# Fitting a minibinder to a carbonate dehydratase

Let us begin with an isoleucine. It lies in a loop of our target, a carbonate dehydratase from Veillonellaceae, and offers a partner both a greasy side chain and a backbone available for hydrogen bonding.

Here is the target: MLKASPKTFWSQTEVLPKINASAHIAEAASVIGSVTISAGVMVCPGASIRGDEGMPIFIGEDSNIQDGAVLHGLMNKRKVVQGNEYSIYVGNRVSCGHCCVVHGPCVIHDDTFIGFNAVVIGSEIDEHVYIGHGAQVVGVHIAAGRYVEHGTSVLTQAQADALPEIPIAIRDFNAEVVEKNTELARTY

And here is our starting minibinder, 66 residues long: GITLSKAYKAAQPSIIEASANINGRVNMDWYFDFEYEGERYRLYAYAEKDPDDGDPYWTMRAVRKL

Folding the sequences together gives this model.
């Protein structure tokens, strides 16, 4: 479902999503309002990407927004990426796993994996981070190459700074997820 | 009627071809005719330039039955 955001006191115009033609958007997905979707993106059934709080959501190339995932922006809060303001910025080759929640303001940089049922709120996640299934990441900055263990909570910057490196055994896991979802986007 | 999502999917091969052959025809509306469940439709889509010089971004504005 592709829809305009409504007129509200914080946004006086209806805004429609902008989409690169190679992106796949499942019929059962919802993409609403100020959302830009780049080439090769796979938006799975039941995903909800809702840019109706006045600041844009951006999804970079070859990223995947899996079944039941929710990306929702936040009014009056923003992150700056390369001179532009976003409520949620998702870089290239990012996987937003099944039923995860990304609530703005967030930056999620290239090659990061967000696990199933994970929650990421008000955070900046650098490149090549692995956020484990059922993890909670709130109000922190996570340096590149770090690992959030399954089911853990990262609620302070001290906890974020203490995170270990991604184990070698799973370092390439996101690349495999991206490869398969990019193929699916081309095939649907 | 038909949803914008179904219209996008039905017209997607034509939109991909238009993107590859855009030849500066951005900041304007295009239309793509297609058949869905035995009926003819027209999708109105707005093309705008990718500031990073990639293929254009498209806004699905409306769909009309012909």
């Amino acid at each position: 479902m592709l829809k305009a955001s409504p007129k509200t006191f914080w946004s006086q115009t209806e805004v429609l999503p902008k989409i690169n033609a190679s992106a796949h958007i499942a019929e059962a997905a919802s993409v609403i309002g100020s959302v830009t979707i780049s080439a090769g993106v796979m938006v799975c059934p039941g995903a909800s990407i809702r840019g109706d709080e006045g600041m844009p959501i951006f999804i970079g190339e070859d990223s995947n927004i899996q079944d039941g995932a929710v990306l929702h922006g936040l009014m009056n809060k923003r992150k700056v990426v390369q001179g532009n303001e976003y409520s949620i910025y998702v870089g290239n080759r990012v996987s937003c796993g099944h039923c995860c929640v990304v609530h703005g303001p967030c930056v999620i940089h290239d090659d990061t994996f967000i696990g199933f049922n994970a929650v990421v709120i008000g955070s900046e996640i650098d490149e090549h981070v692995y956020i484990g299934h059922g993890a909670q990441v709130v109000g922190v900055h996570i340096a590149a190459g770090r690992y959030v263990e399954h089911g853990t909570s990262v609620l302070t910057q001290a906890q974020a700074d203490a995170l270990p490196e991604i184990p070698i055994a799973i370092r390439d896991f996101n690349a495999e997820v991206v490869e398969k979802n990019t193929e699916l986007a081309r095939t649907y | 009627g038909i949803t914008l999502s179904k219209a996008y999917k039905a017209a997607q091969p034509s939109i991909i071809e238009a993107s590859a052959n855009i030849n500066g025809r951005v900041n304007m509306d295009w239309y793509f005719d297609f058949e869905y469940e035995g009926e003819r439709y027209r999708l109105y889509a707005y093309a705008e330039k990718d500031p990073d010089d990639g293929d254009p971004y498209w806004t699905m504005r409306a769909v009309r039955k012909l």

The binder's first helix lies against the target's N-terminus and the loop around that isoleucine, Ile19, while its second and third strands approach target Lys18 and its neighbours. Every structure and binding effect here comes from computation, not experiment. Each round mutates the best design so far, the incumbent.

## Round 1: K9Q, E48Y and Y57H

We combine K9Q, E48Y and Y57H, and the variant underperforms severely in silico. In the incumbent, helix residue Lys9 hydrogen-bonds to the backbone of target Tyr188, and second-strand Glu48 forms a salt bridge with target Lys18. Third-strand Tyr57 covers target Lys18 to Asn20 and Thr36 to Ser38, hydrogen-bonding to that serine. The variant cannot be placed reliably, and we cannot single out a culprit.

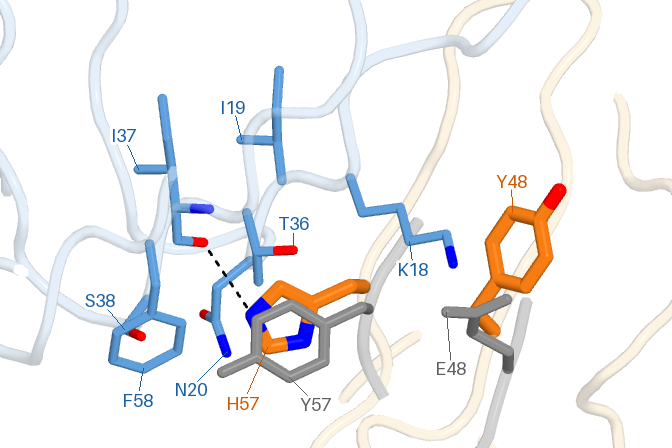
Y57H and E48Y near target Lys18, Ile19 and Ser38, with old side chains gray, new ones orange and target residues blue. Only one of the repeated predictions is pictured each time, with dashes for its possible hydrogen bonds; a bond that most other predictions lack is treated as absent in the text.

## Round 2: Y8L and S19I

With Y8L and S19I, both in the first helix, the predicted effect is strongly negative. Binder Tyr8 rests against target Leu2 and Ile19 and hydrogen-bonds to the backbone of Asn20, Ala21 and Ala23, whereas binder Ser19 only grazes Ala21. No dependable complex emerges. Losing the ring seems the likelier cause, though the added isoleucine may contribute.

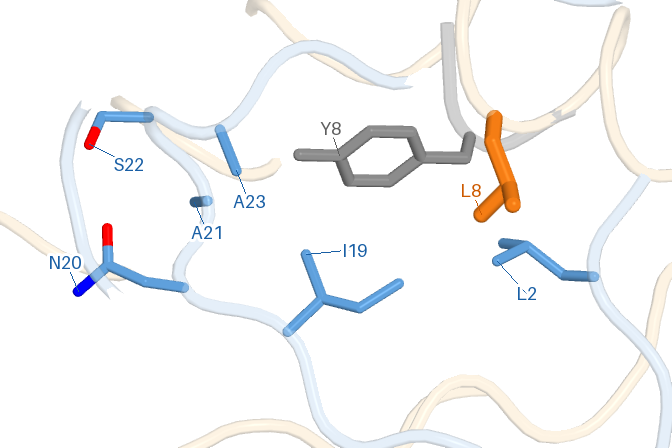
Y8L, superimposed on the earlier design's pose, beside target Leu2 and Ile19 through Ala23.

## Round 3: W58V

W58V, in the third strand, underperforms by a wide margin in silico. Binder Trp58 pairs backbone to backbone with target Ile19. Valine could make the same bond, yet the variant's placement is uncertain, so perhaps the large ring helps support this part of the binder.

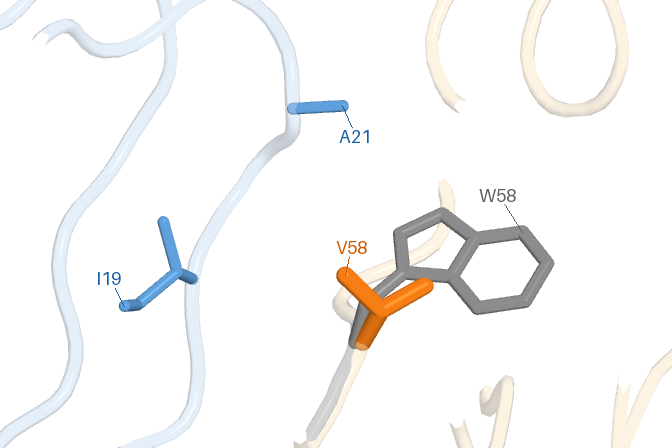
W58V beside target Ile19 and Ala21.

## Round 4: Y8F and K9R

Pairing Y8F with K9R in the helix leaves the prediction essentially unchanged, so we keep the starting design. Binder Phe8 gives up tyrosine's hydrogen bonds but lies against target Ile19 and Ala21. Arg9 leans on target His24 in place of the bond to Tyr188. This suggests the ring at position 8 matters more than its hydroxyl, although arginine could be masking a loss.

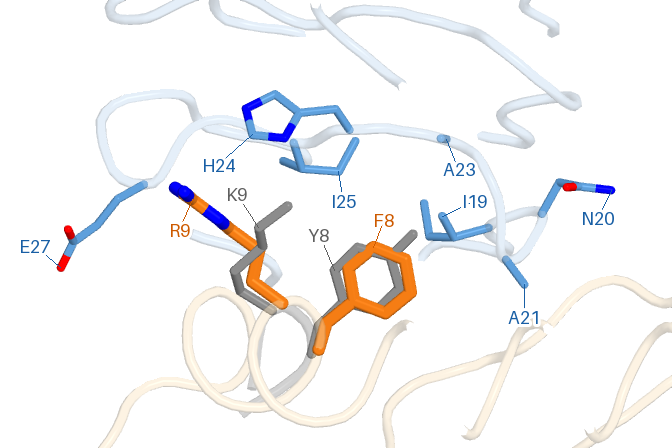
Y8F and K9R with target Ile19, Ala21, His24 and their neighbours.

## Round 5: L4F

The predicted effect of L4F, early in the helix, is negative. Binder Leu4 only brushes target Leu2, and phenylalanine makes fuller contact with it. That gain does not explain the decline; possibly the bulkier ring disturbs how the helix sits.

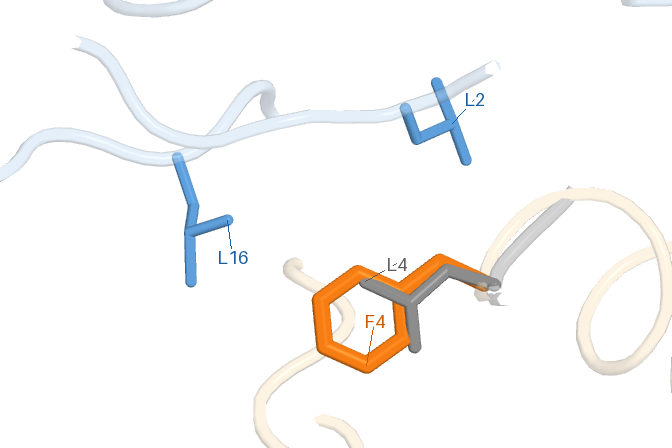
L4F near target Leu2 and Leu16.

## Round 6: I15L

Further along the helix, I15L outperforms the starting design in silico and becomes the incumbent. Binder Ile15 sits against target Ala21, which leucine hardly reaches, so added contact is not the reason. Leucine generally suits helices better than beta-branched isoleucine, and that may be the benefit.

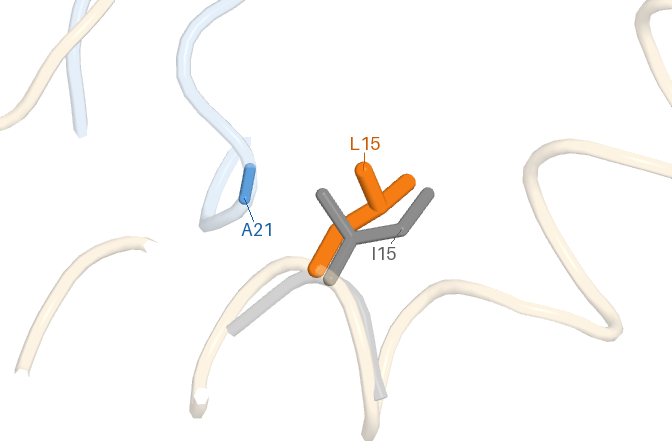
I15L beside target Ala21.

## Round 7: Q12A and Y57F

Q12A and Y57F together have a large negative predicted effect. In the binder's helix, Gln12 hydrogen-bonds to the backbone of target Ala21 and Ala23, while alanine makes no lasting contact. Phe57 keeps tyrosine's packing but cannot bond to target Ser38, and binder Lys9 also lets go of target Tyr188. Lost hydrogen bonds plausibly explain the drop, but neither mutation is tested alone.

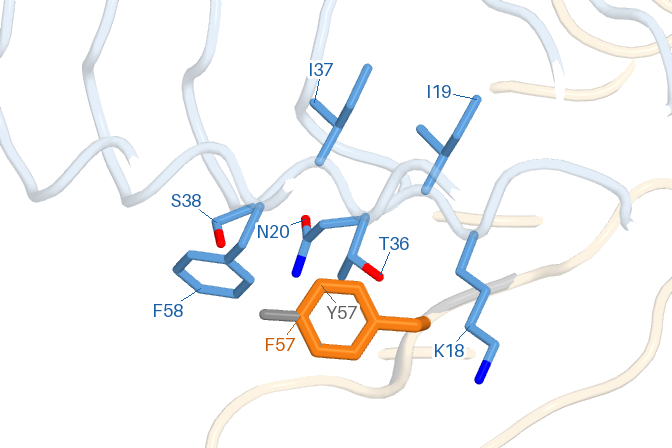
Y57F among target Lys18 to Asn20 and Thr36 to Ser38.

## Round 8: S5L and K6Q

For the helix neighbours S5L and K6Q, the predicted effect is positive, and both are carried forward. Binder Ser5 touches target Met1 and bonds to the backbone of Met1 and Leu2; leucine instead nestles among Met1, Ile25 and Glu27. Gln6 surrenders lysine's salt bridge to target Glu27 without a steady replacement. Meanwhile, binder Lys9 switches from the backbone of target Tyr188 to that of Ile25. Broader nonpolar packing may outweigh the polar losses, though the credit belongs to the pair.

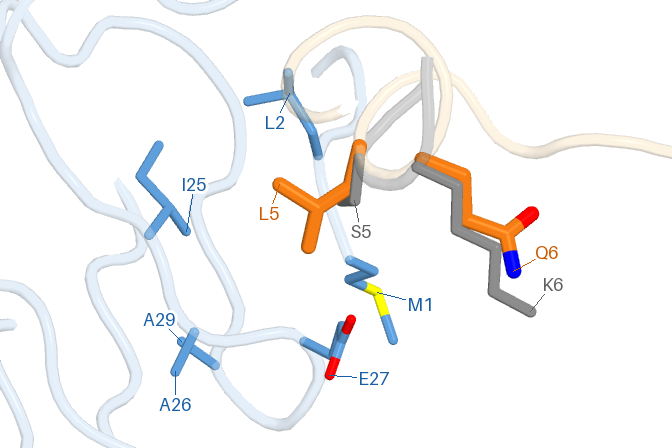
S5L and K6Q near target Met1, Leu2, Ile25 and Glu27.

## Round 9: P56Y

P56Y, in the third strand, comes out about level in silico and is not kept. Binder Pro56 skims target Ile19 and Asn20. Tyrosine adds a backbone hydrogen bond with Asn20, but binder Asp55 now sits near the like charge of target Glu61. The two effects may offset each other.

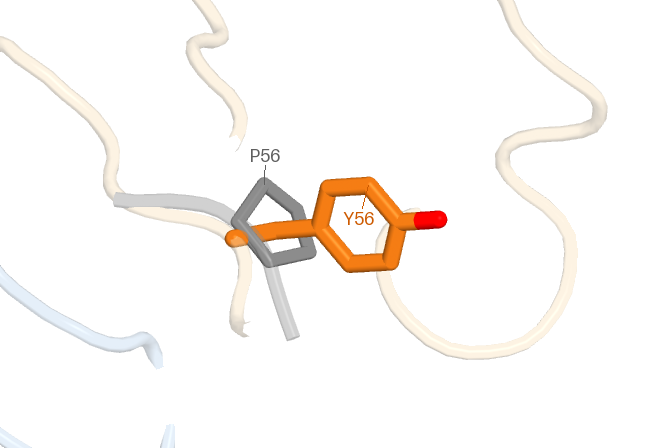
P56Y, with no target residue close enough to be drawn.

## Round 10: L5I and Y8I

Introducing L5I and Y8I makes the design underperform sharply in silico. The incumbent's Leu5 contacts target Met1, Ile25 and Glu27, while its Tyr8 holds target Ile19 and the loop backbone. The variant gives no trustworthy arrangement to inspect. Removing the ring at position 8 again looks suspect, but beta-branching in the helix could also hurt.

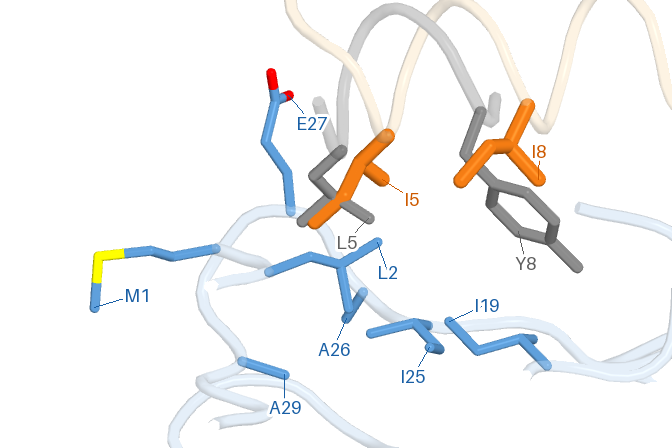
L5I and Y8I with target Met1, Ile19, Ile25 and Glu27.

## Round 11: E48Q, Y57F and T59N

On the strands we try E48Q, Y57F and T59N, with a negative predicted effect. Binder Gln48 still touches target Lys18 but forms no salt bridge, and Phe57 loses target Ser38 altogether. Asn59 retains threonine's contact with target Leu16 and adds a bond to the backbone of Pro17. Apparently that addition cannot repay the losses, though their separate costs are unknown.

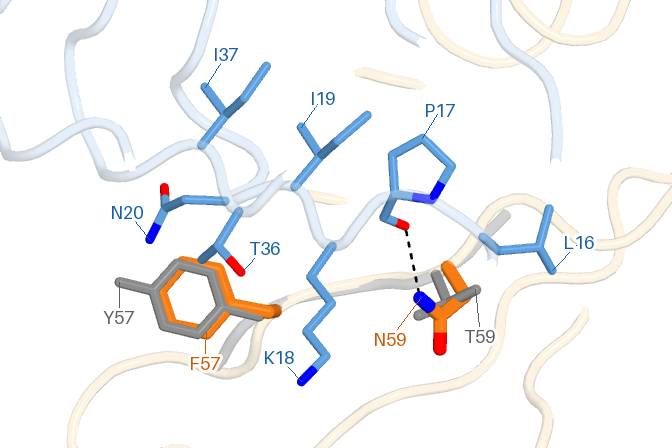
Y57F and T59N beside target Leu16 to Asn20, Thr36 and Ile37.

## Round 12: W58V

Applied to the present incumbent, W58V underperforms in silico. This time we can see that the backbone bond to target Ile19 survives, while neighbouring binder Tyr57 loses its packing against target Ser38. The penalty is milder than in round 3, and both results fit a supporting role for tryptophan's side chain.

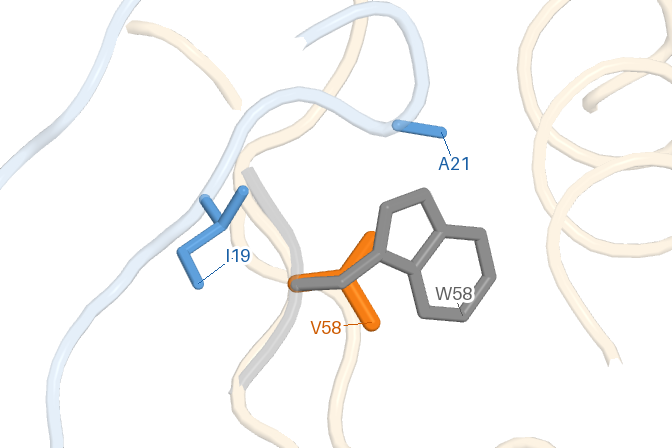
W58V with target Ile19 and Ala21.

## Round 13: Y44T, D55E and P56V

The combination of Y44T, D55E and P56V outperforms the incumbent in silico and replaces it. Binder position 44, in the second strand, has no persistent target contact before or after. In the third strand, Val56 gains a backbone hydrogen bond with target Asn20, and Glu55 trades aspartate's faint touch on Asn20 for proximity to negatively charged Glu61.

So far this resembles round 9, but here binder loop residue Asp52 also bonds to target Asn84. The new bonds may outweigh the repulsion, or the binder's own fold may benefit.

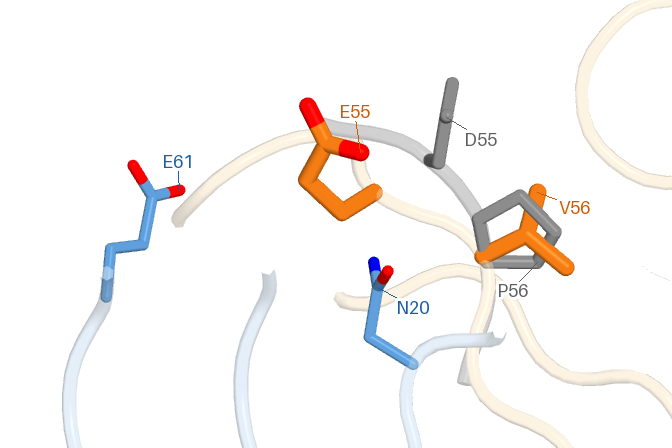
P56V and D55E near target Asn20 and Glu61.

## Round 14: I16E, D52T and Y57F

With I16E, D52T and Y57F, the predicted effect is neutral, and the incumbent stays. In the helix, Glu16 keeps isoleucine's contact with target Ala21 and adds Ser22. Thr52 loses the bond to target Asn84, and Phe57 loses the bond to Ser38 while preserving the packing. Binder Glu55 now bonds to target Asn20 and rests against it and Ser38, which may compensate. Tyr57's hydroxyl therefore looks dispensable in some settings.

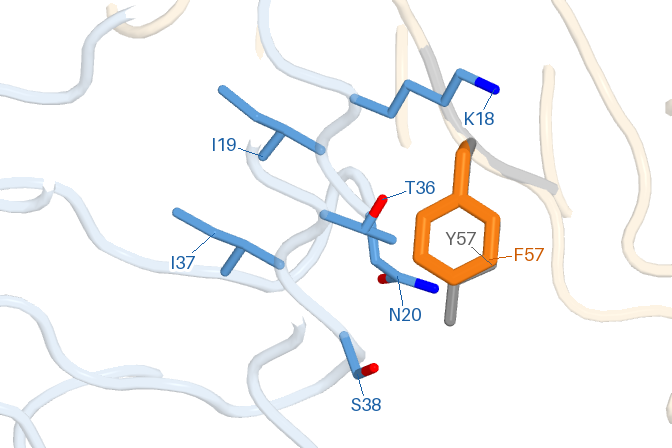
Y57F against target Lys18 to Asn20 and Thr36 to Ser38.

## Round 15: L15V, T59F and M60F

A variant carrying L15V, T59F and M60F underperforms in silico. In the helix, Val15 meets target Ala21 more fully than leucine does. In the third strand, Phe59 extends its position's reach from target Leu16 to Pro17 and Lys18, and Phe60 adds Ile19 to methionine's contact with Leu2. Binder Asp50 even gains a salt bridge to target Lys18.

However, binder Tyr8 loses target Ile19 and its bond to Asn20, and Lys9 loses its bond to Ile25. The new rings may crowd the helix away, or valine may weaken it.

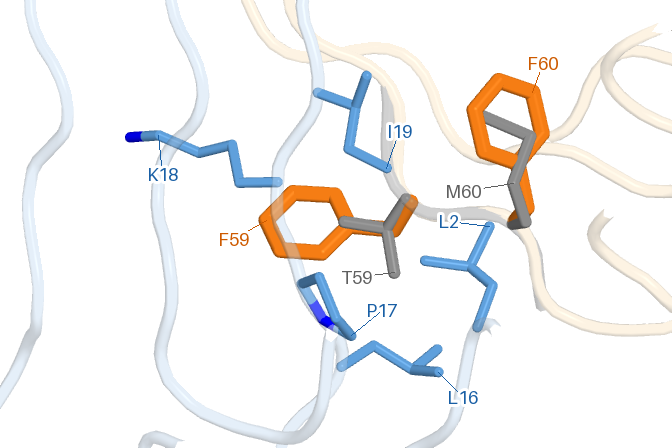
T59F and M60F near target Leu2 and Leu16 through Ile19.

## The design with S5L, K6Q, I15L, Y44T, D55E and P56V

The best design overall is the incumbent from round 13. It far outperforms the start in silico, and its interface is predicted with confidence.

Its sequence is: GITLLQAYKAAQPSLIEASANINGRVNMDWYFDFEYEGERYRLTAYAEKDPDDGEVYWTMRAVRKL

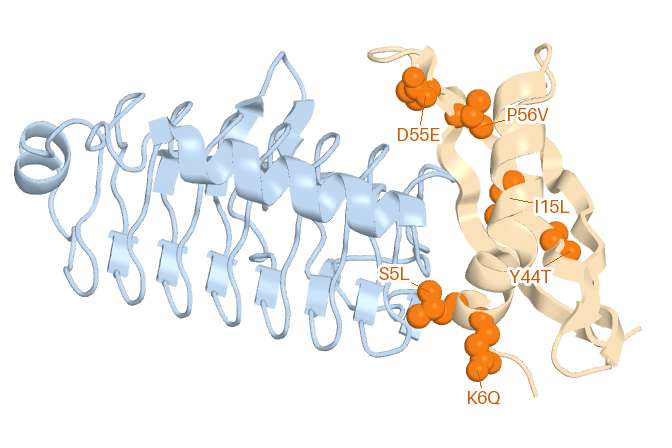
The whole final complex, with the target pale blue, the binder pale orange and side chains that differ from the start as orange spheres.

So what does this target want? Along the binder's helix, the predictions favor an aromatic ring at position 8 against target Ile19, with Gln12 and Lys9 bonding to the loop backbone. They favor leucine at positions 4 and 15, and Leu5 against target Met1 and Ile25, paired with Gln6, which bonds to Glu27 in the final model.

On the binder's strands, they favor tryptophan at 58, its backbone paired with target Ile19, and tyrosine at 57, where phenylalanine is sometimes tolerated. The preferred design also has an acidic residue at 48 facing target Lys18, a small side chain at 59 against Leu16, and a backbone bond from 56 to Asn20, though none of these shows a benefit in isolation.

The predictions argue against aliphatic replacements at 8, valine at 58, and extra rings at 4, 59 and 60, bearing in mind that several of these come only in combinations. Above all, they discourage adding contacts at the expense of the helix's hold on the target loop.